# Nanobody swaps against a Stygiolobus DUF2226 protein

The target was a DUF2226 domain-containing protein from Stygiolobus, possibly a single domain of it.

Target sequence: MVELKNDERIFRFVMKFIELREKLGDNLIKVTLEENKNEIVVYVRDKVDFTIDSVKFKSIKEELKEKLTQINGVRKVIFEENKVKVFVDKIYPELFETVSVTVYEIGKEFGEEIEWEIEEIT

Starting nanobody, numbered sequentially along the chain: EVQLVESGGGLVQPGGSLRLSCAASGRTSDILLMGWFRQAPGKGRELVASILVSSGRKYYPDSVEGRFTISRDNAKRMVYLQMNSLRAEDTAVYYCAAFGLGGNGILYVYWGQGTQVTVSS

The two are predicted to dock like this:
């Protein structure tokens, strides 16, 4: 049994990274290697409609939509370029804080500063 | 931050040779692989040679195998591309690239400004 050399793994990761940059263009935010899982995690703006073996995709817009819509009192989430609008029943301190922390934590994970607004639906 | 500066491009006749140089500066400790890419007008960037920093192991696509040689001088922080038996199809802007893996697990690439190679009879 022949174990793959460390050199071969490095070359394969770099070549896959190049492929991802070309395929994704401006949709690509960053590419990370999770060594414990031998898994590449690709951070993108919009979800992709394809899969690649040993590659996990995370979309900033999908995570924002999923996490923000789970907050009690949030009714709608709209994306405008790099700004997210969060529509709520009423703005009060605890709701504002929960939305703010949620946006901040996702931005930190992706390495992005997220512009956002909160607005009441009347 | 890593900065790369290419030199050595120019005009050459088919069958001729050129040697490209790439001077690396800045924080190079995280660099895993250095390589040469080329881009013809209207096309994507194509790898033409790479060298692994740790072992010096080299890789070439079939299109340049046997004609191009990458080498590295660690003491001078230089990477070279020797191009022999040049063909019209080799006409492109040639870029030096450095690929790194940071302690946070993020893959990075740094590019030079490019140097023009023109093979014309």
């Amino acid at each position: 049994m022949v174990e793959l050399k460390n050199d071969e793994r490095i070359f394969r990761f770099v070549m896959k990274f190049i492929e991802l940059r070309e395929k994704l263009g401006d949709n690509l935010i960053k590419v990370t290697l999770e060594e414990n899982k031998n898994e590449i995690v690709v951070y993108v703006r919009d979800k992709v409609d394809f899969t690649i073996d040993s590659v996990k995709f995370k979309s900033i817009k999908e995570e924002l939509k999923e996490k923000l819509t789970q907050i009690n009192g949030v009714r709608k989430v709209i994306f405008e370029e790099n700004k997210v609008k969060v529509f709520v029943d009423k703005i009060y301190p605890e709701l504002f804080e929960t939305v703010s922390v949620t946006v901040y934590e996702i931005g930190k994970e992706f390495g992005e500063e997220i512009e956002w607004e909160i607005e009441e639906i009347t | 931050e890593v900065q790369l500066v290419e030199s050595g491009g120019g005009l050459v006749q088919p069958g001729g040779s050129l040697r490209l140089s790439c001077a690396a500066s800045g924080r190079t400790s995280d660099i895993l692989l250095m390589g040469w890419f080329r881009q013809a007008p209207g096309k994507g960037r194509e790898l033409v040679a790479s060298i692994l920093v740790s072992s010096g192991r080299k890789y070439y696509p079939d299109s340049v195998e046997g004609r191009f040689t990458i080498s590295r001088d660690n003491a001078k922080r230089m990477v070279y591309l020797q191009m022999n038996s040049l063909r019209a199809e080799d006409t492109a802007v040639y870029y030096c690239a450095a690929f790194g893996l940071g302690g946070n697990g993020i893959l990075y690439v740094y590019w030079g400004q490019g140097t023009q190679v023109t093979v014309s009879s």

All structures and outcomes here were computed, and none was measured experimentally.

## Contacts at the helical face and the strand

Candidate 1 carried Y59→V/L107→Y. Binder Y59 in CDR2 had rested against target F11, while L107 in CDR3 had touched target F17 and V31 and formed a backbone hydrogen bond with V31. It ranked far worse than the starting design, which remained the parent (the best design so far). No reliable complex was predicted. Valine may have been too short to cover F11, or the tyrosine hydroxyl ill suited to a nonpolar site.

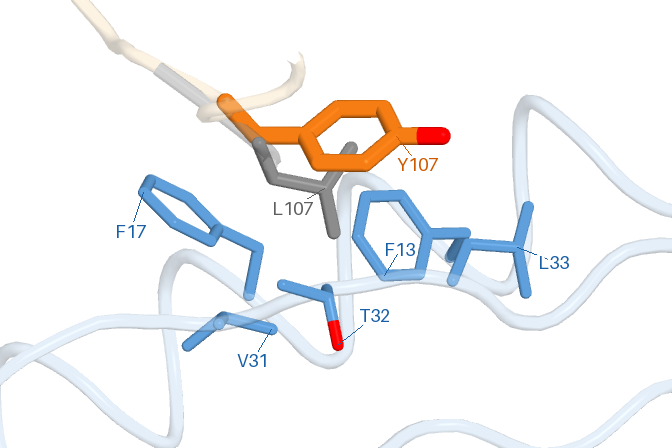
L107→Y is shown near target F17, V31 and L33, with the old side chain gray, the new one orange and target residues blue. These views use one predicted model apiece and draw its polar contacts as dashes; the text goes by what most predictions agree on, which may be fewer bonds.

Candidate 2 made the swaps L52→I/F99→Y. L52 in CDR2 had contacted target D7 and I10, and F99 in CDR3 had lain across V14, F17 and I18 on the target's helical face. The pair ranked better and became the parent. Both new residues kept the same partners, so the contacts did not explain the gain.

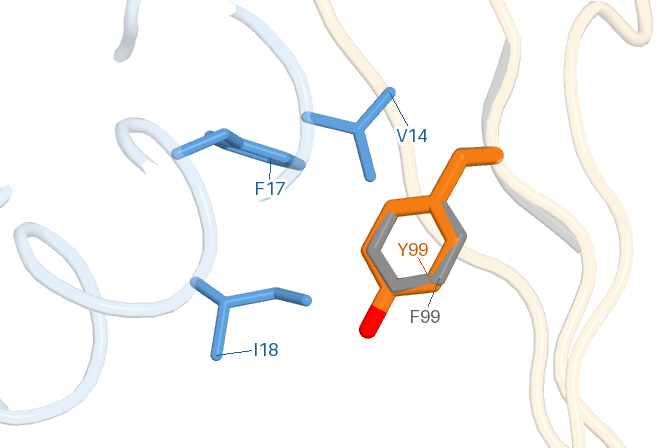
F99→Y is shown with target V14, F17 and I18.

Candidate 3 combined L101→Y/I106→P/L107→R in CDR3. L101 had touched target V2 and L33, I106 had leaned on target K30, and L107 had met F17 and V31. The result ranked far worse, with no dependable binding geometry. Arginine probably brought a charge into nonpolar surroundings, and proline may have distorted the backbone where it paired with the target strand.

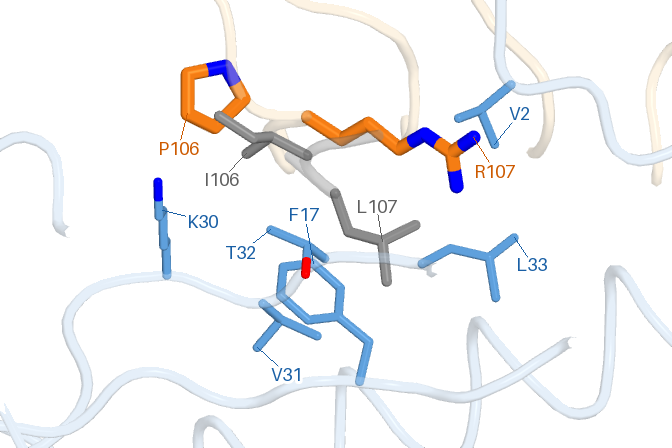
L107→R and I106→P, overlaid on the parent's pose, are shown with target F17, K30, V31 and L33.

In candidate 4, R57→N/I106→Y replaced a CDR2 arginine that formed a salt bridge with target E8 and the isoleucine beside target K30. This ranked far worse, and the nanobody could not be placed with confidence. Losing a positive charge near the acidic D7 and E8 was one plausible cause, and a large ring beside the strand another.

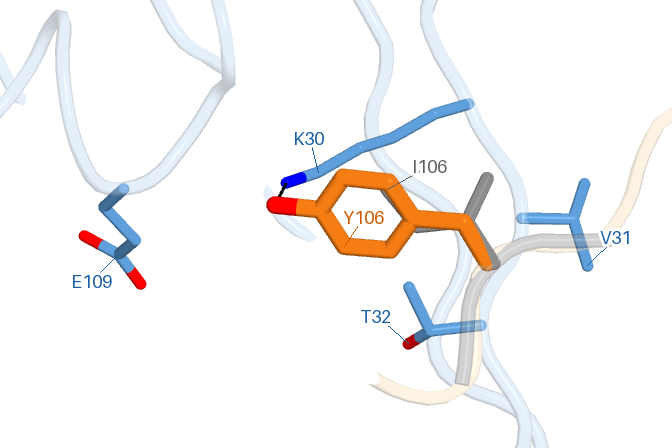
I106→Y is shown with target K30, V31, T32 and E109.

Candidate 5 introduced G103→S/I106→W/L107→H. The G103 backbone had been hydrogen-bonded to target V2, with I106 against K30 and L107 against F17 and V31. It ranked far worse than the parent and yielded no trustworthy complex. Tryptophan may have been too bulky at 106, or histidine too polar at 107.

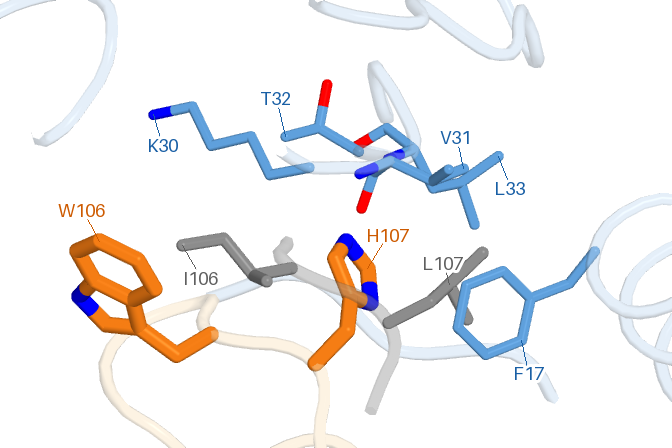
L107→H and I106→W, overlaid on the parent's pose, are shown with target F17 and K30 through L33.

Candidate 6 tested L32→F/S54→K/G105→N. L32 in CDR1 had contacted target I10, S54 had grazed D7, and G105 had made a backbone hydrogen bond with target L33. The combination ranked far worse, leaving the binding mode unresolved. Phenylalanine might have crowded I10, but the three swaps could not be separated.

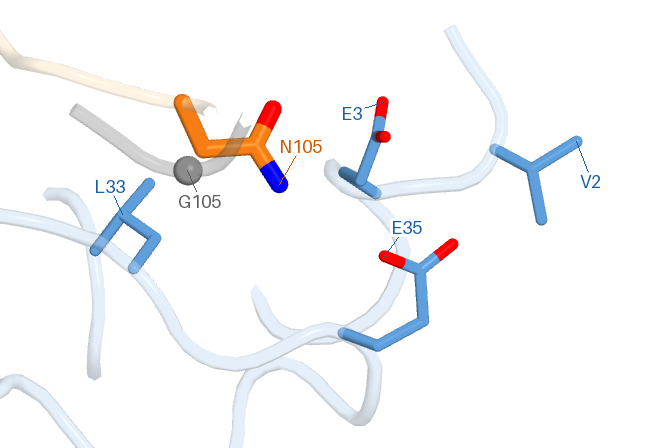
G105→N is shown with target V2, E3, L33 and E35.

Candidate 7 altered CDR2 through S50→R/R57→K/Y59→H. S50 had brushed target F11, R57 had paired with E8, and Y59 had covered F11. It ranked far worse, without a credible predicted complex. Lysine preserved the charge at 57, so suspicion fell more on placing a long, charged arginine and a polar histidine around the hydrophobic F11.

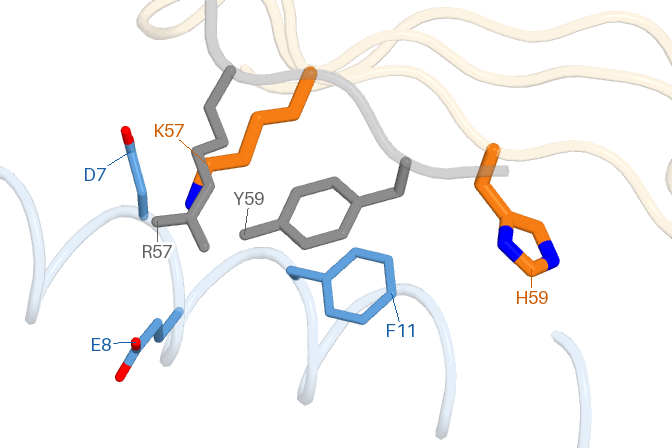
Y59→H and R57→K are shown with target D7, E8 and F11.

## CDR3 and its neighboring loops

Candidate 8 carried G102→T/G103→L/I106→T. G102 had lightly touched target V2, G103 had bonded to the V2 backbone, and I106 had rested on K30. This set ranked better and was carried forward as the parent. T102 still grazed V2, L103 kept the backbone bond, and T106 lay loosely along target K30, V31 and T32, while binder L107 lost its packing against V31. The contacts offered no clear explanation. Replacing glycines may have stiffened the loop, and threonine generally suits an extended, strand-like backbone.

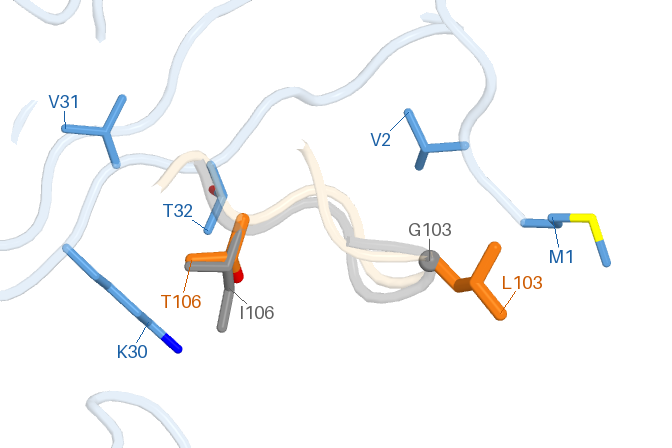
I106→T and G103→L are shown with target M1, V2, K30, V31 and T32.

Candidate 9 made the swaps Y99→F/L103→R/Y108→L. Y99 had covered target V14, F17 and I18, L103 had bonded to the V2 backbone, and Y108 had only skimmed F17. It ranked worse. F99 and L108 kept their predecessors' partners, and R103 retained the backbone bond while reaching target M1. Binder L47 also gained contact with F11, and L107 with V31, so added contacts did not ensure a better design.

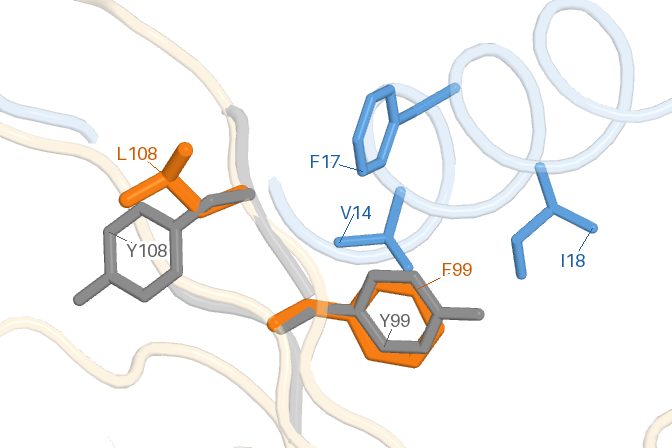
Y99→F and Y108→L are shown with target V14, F17 and I18.

Candidate 10 applied only Y99→F/Y108→L, changing the ring over target V14, F17 and I18 and the one at the edge of F17. The pair ranked worse than the parent. Both positions kept their contacts, and binder L47 again reached F11. The previous decline therefore had not required L103→R. One of the tyrosines may have helped support the loop, although the contacts did not show which.

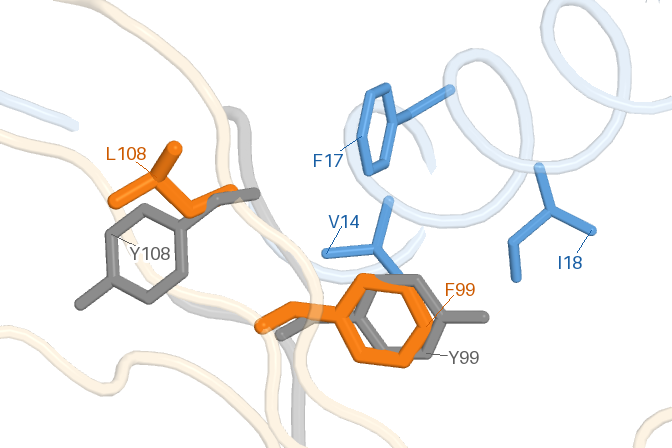
The Y99→F/Y108→L pair is shown beside target V14, F17 and I18.

Candidate 11 combined L32→A/R57→H/Y99→L. The original residues had met target I10, E8 and the V14/F17/I18 patch, respectively. It ranked far worse, and no convincing complex emerged. Smaller side chains at 32 and 99 probably left hydrophobic surface uncovered, and the mostly neutral histidine would have been a poor salt-bridge partner.

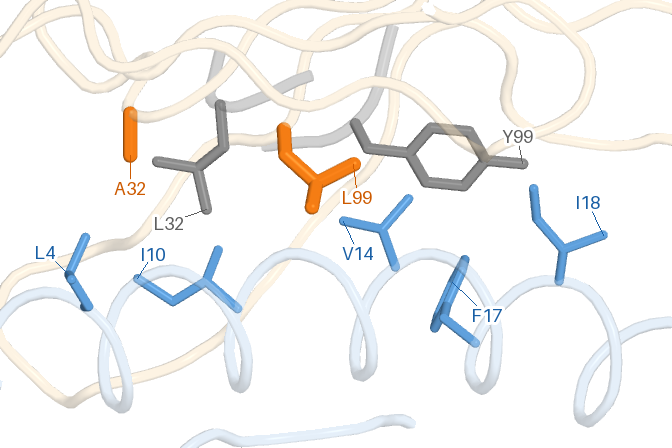
Y99→L and L32→A are shown with target I10, V14, F17 and I18.

In candidate 12, the swaps were S55→N/N104→D/L107→R. S55 had hydrogen-bonded to target D7, N104 had grazed V2, and L107 had touched F17 while bonding to the V31 backbone. The design ranked far worse, with its placement on the target uncertain. As in candidate 3, a charge at 107 was a likely liability, though the bond to D7 may also have suffered.

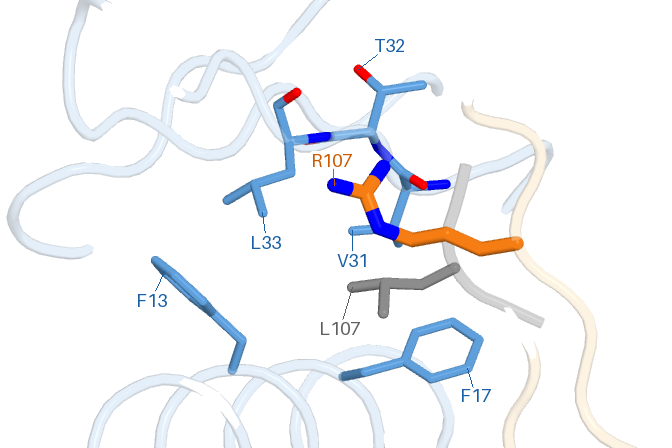
L107→R, overlaid on the parent's pose, is shown with target F13, F17, V31 and L33.

Candidate 13 introduced L103→S/N104→G/V109→D. L103 had bonded to the target V2 backbone, N104 had brushed V2, and V109 had contacted F17 and R21. It ranked about level with the parent, which was retained. S103 and G104 preserved the V2 contacts, while D109 still touched F17 and formed a salt bridge with R21. The new charge pair brought no net gain in this combination, perhaps because it had to offset the cost of taking aspartate out of water.

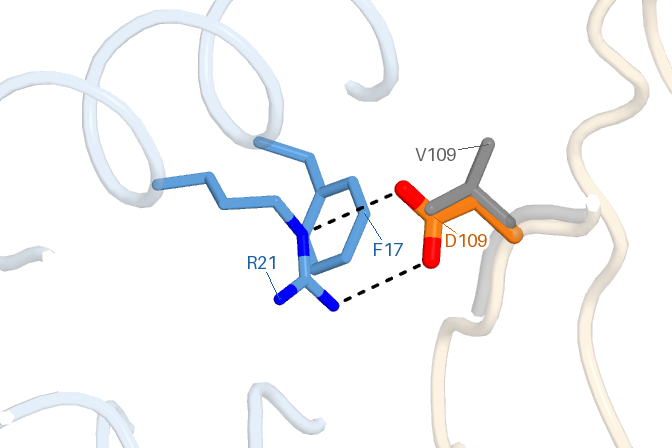
V109→D is shown with target F17 and R21.

Candidate 14 tested T102→M/G105→Y/L107→F. T102 had skimmed target V2, G105 had bonded to the target L33 backbone, and L107 had met F17 and the V31 backbone. The ranking was essentially unchanged, so the parent stayed. Both backbone bonds survived, and M102 remained marginal. Y105 reached target V2, L33 and K37, F107 spread over target F13, F17, V31, T32 and L33, and binder L101 gained contact with V2. Position 105 thus did not require glycine. Position 107 accepted a nonpolar ring, suggesting that polarity mattered more than size there.

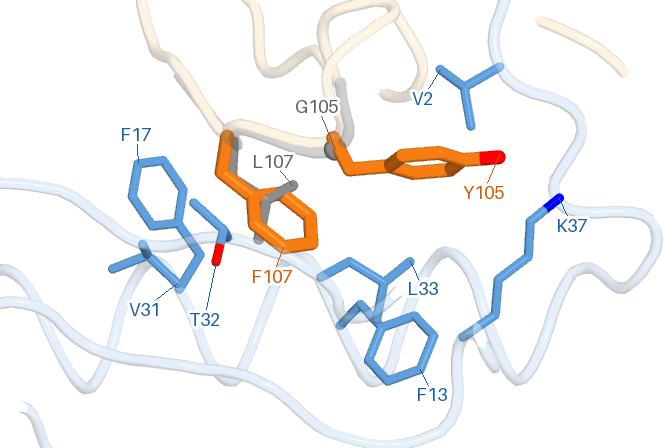
L107→F and G105→Y are shown with target V2, F13, F17, V31, L33 and K37.

Candidate 15 carried L103→F/N104→R/L107→I. L103 and N104 had lain by target V2, the former through a backbone bond, and L107 had engaged F17 and V31. It ranked far worse. I107 kept the V31 backbone bond and touched F13 and F17, but F103 and R104 made no lasting target contact, and binder V109 lost R21. The swaps may have shifted the loop, whether through the changes at its tip or the branching of isoleucine near the backbone.

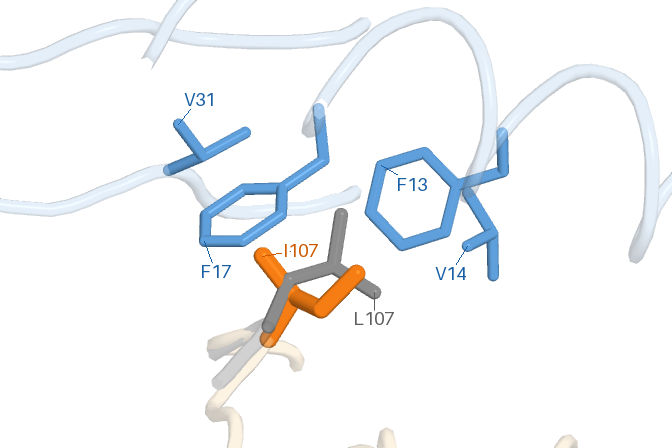
L107→I is shown with target F13, V14, F17 and V31.

## Around target F11 and I10

Candidate 16 made the swaps S50→P/L101→V/L103→S. S50 had grazed target F11, L101 had contacted target L4 and L33, and L103 had bonded to the V2 backbone. It ranked much the same as the parent and was not kept. P50 sat more firmly against F11 and binder L107 regained packing with V31, whereas V101 only brushed target L33 and S103 had no persistent partner. Gains and losses may have cancelled, and the V2 bond appeared dispensable.

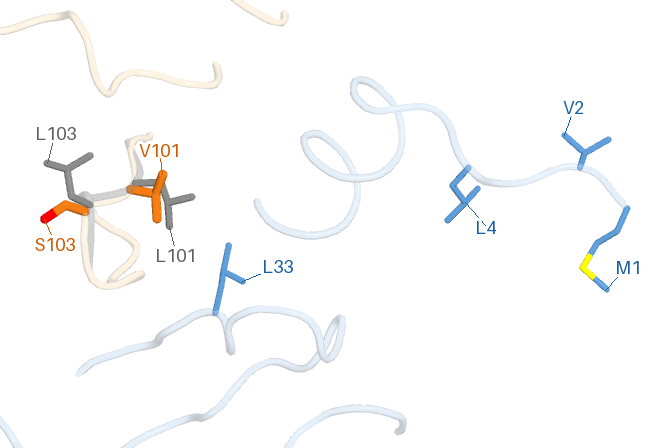
L101→V and L103→S are shown with target M1, V2, L4 and L33.

Candidate 17 paired Y59→V/Y108→W, replacing the tyrosine against target F11 and the one at the margin of F17. The pair ranked far worse and gave no reliable complex. Y59→V had also featured in candidate 1, which strengthened the inference that F11 needed a large ring beside it, although tryptophan at 108 could have contributed.

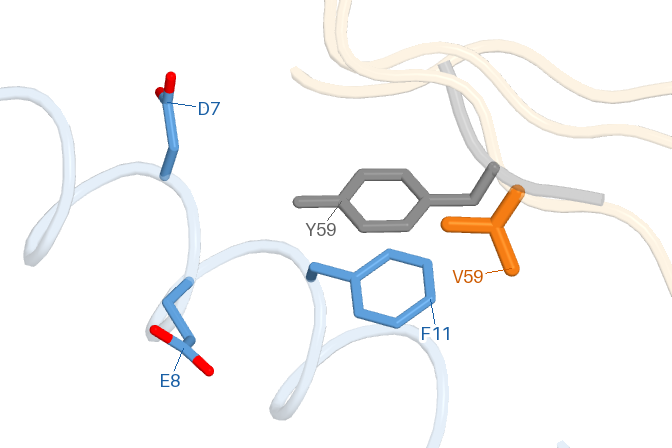
Y59→V is shown with target D7, E8 and F11.

Candidate 18 combined L32→I/Y99→F/G100→P. L32 had touched target I10, Y99 had covered V14, F17 and I18, and G100 had made no lasting target contact. It ranked better and became the parent. I32 and F99 kept the same partners, and P100 stayed clear of the target. Binder T106 settled against target K30 and T32 and L47 reached F11, while L101 lost target L33. Proline may have steadied CDR3, but no swap was isolated. The presence of F99 here made Y108→L the likelier cause of the declines in candidates 9 and 10.

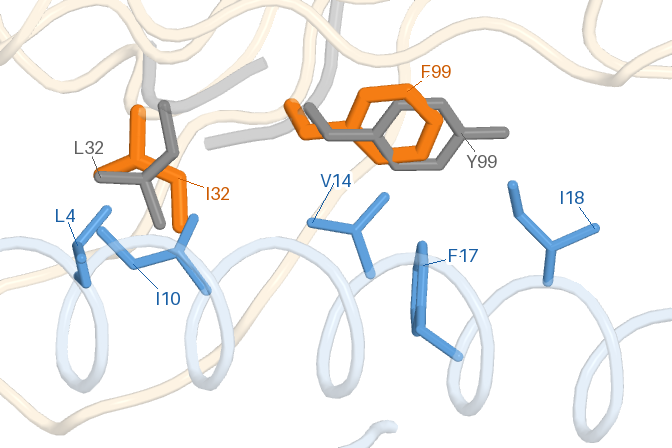
Y99→F and L32→I are shown with target I10, V14, F17 and I18.

## The resulting complex

Candidate 18 was the best design overall, ranking far better than the start with a confidently predicted interface. It carried L32→I/L52→I/G100→P/G102→T/G103→L/I106→T, with position 99 back at phenylalanine.

Final sequence: EVQLVESGGGLVQPGGSLRLSCAASGRTSDIILMGWFRQAPGKGRELVASIIVSSGRKYYPDSVEGRFTISRDNAKRMVYLQMNSLRAEDTAVYYCAAFPLTLNGTLYVYWGQGTQVTVSS

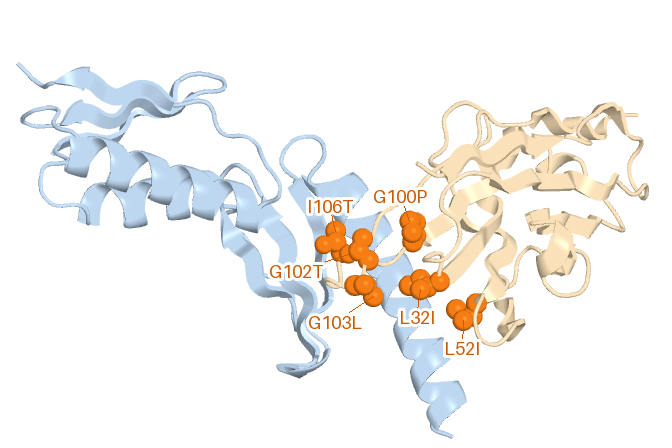
The final complex is shown with the target pale blue, the binder pale orange and the side chains that differ from the start as orange spheres.

## What the predictions favored

The predictions favored hydrophobic cover of the target's helical face. Binder I32 and I52 met I10, binder L33, L47 and Y59 surrounded F11, and framework residues F37 and L47 reached I18 and M15. Position 99 suited phenylalanine or tyrosine over V14, F17 and I18. At the acidic end, the favored designs kept S55 hydrogen-bonded to D7 and R57 nearby, although its salt bridge with E8 was absent from the final model.

Along the target strand, the predictions favored backbone pairing of binder 105 with target L33 and of binder 107 with V31. Position 107 suited leucine or phenylalanine near F13 and F17, and threonine fitted at 106. Position 109 accepted valine or aspartate beside R21. Fewer glycines in CDR3 accompanied better rankings, whereas extra contacts alone did not guarantee them.

The predictions argued against polar or charged side chains at 107, large rings or proline at 106, and replacing R57, Y59 or Y108. Each of these warnings rested on swaps made in combination, so none was established for a single residue.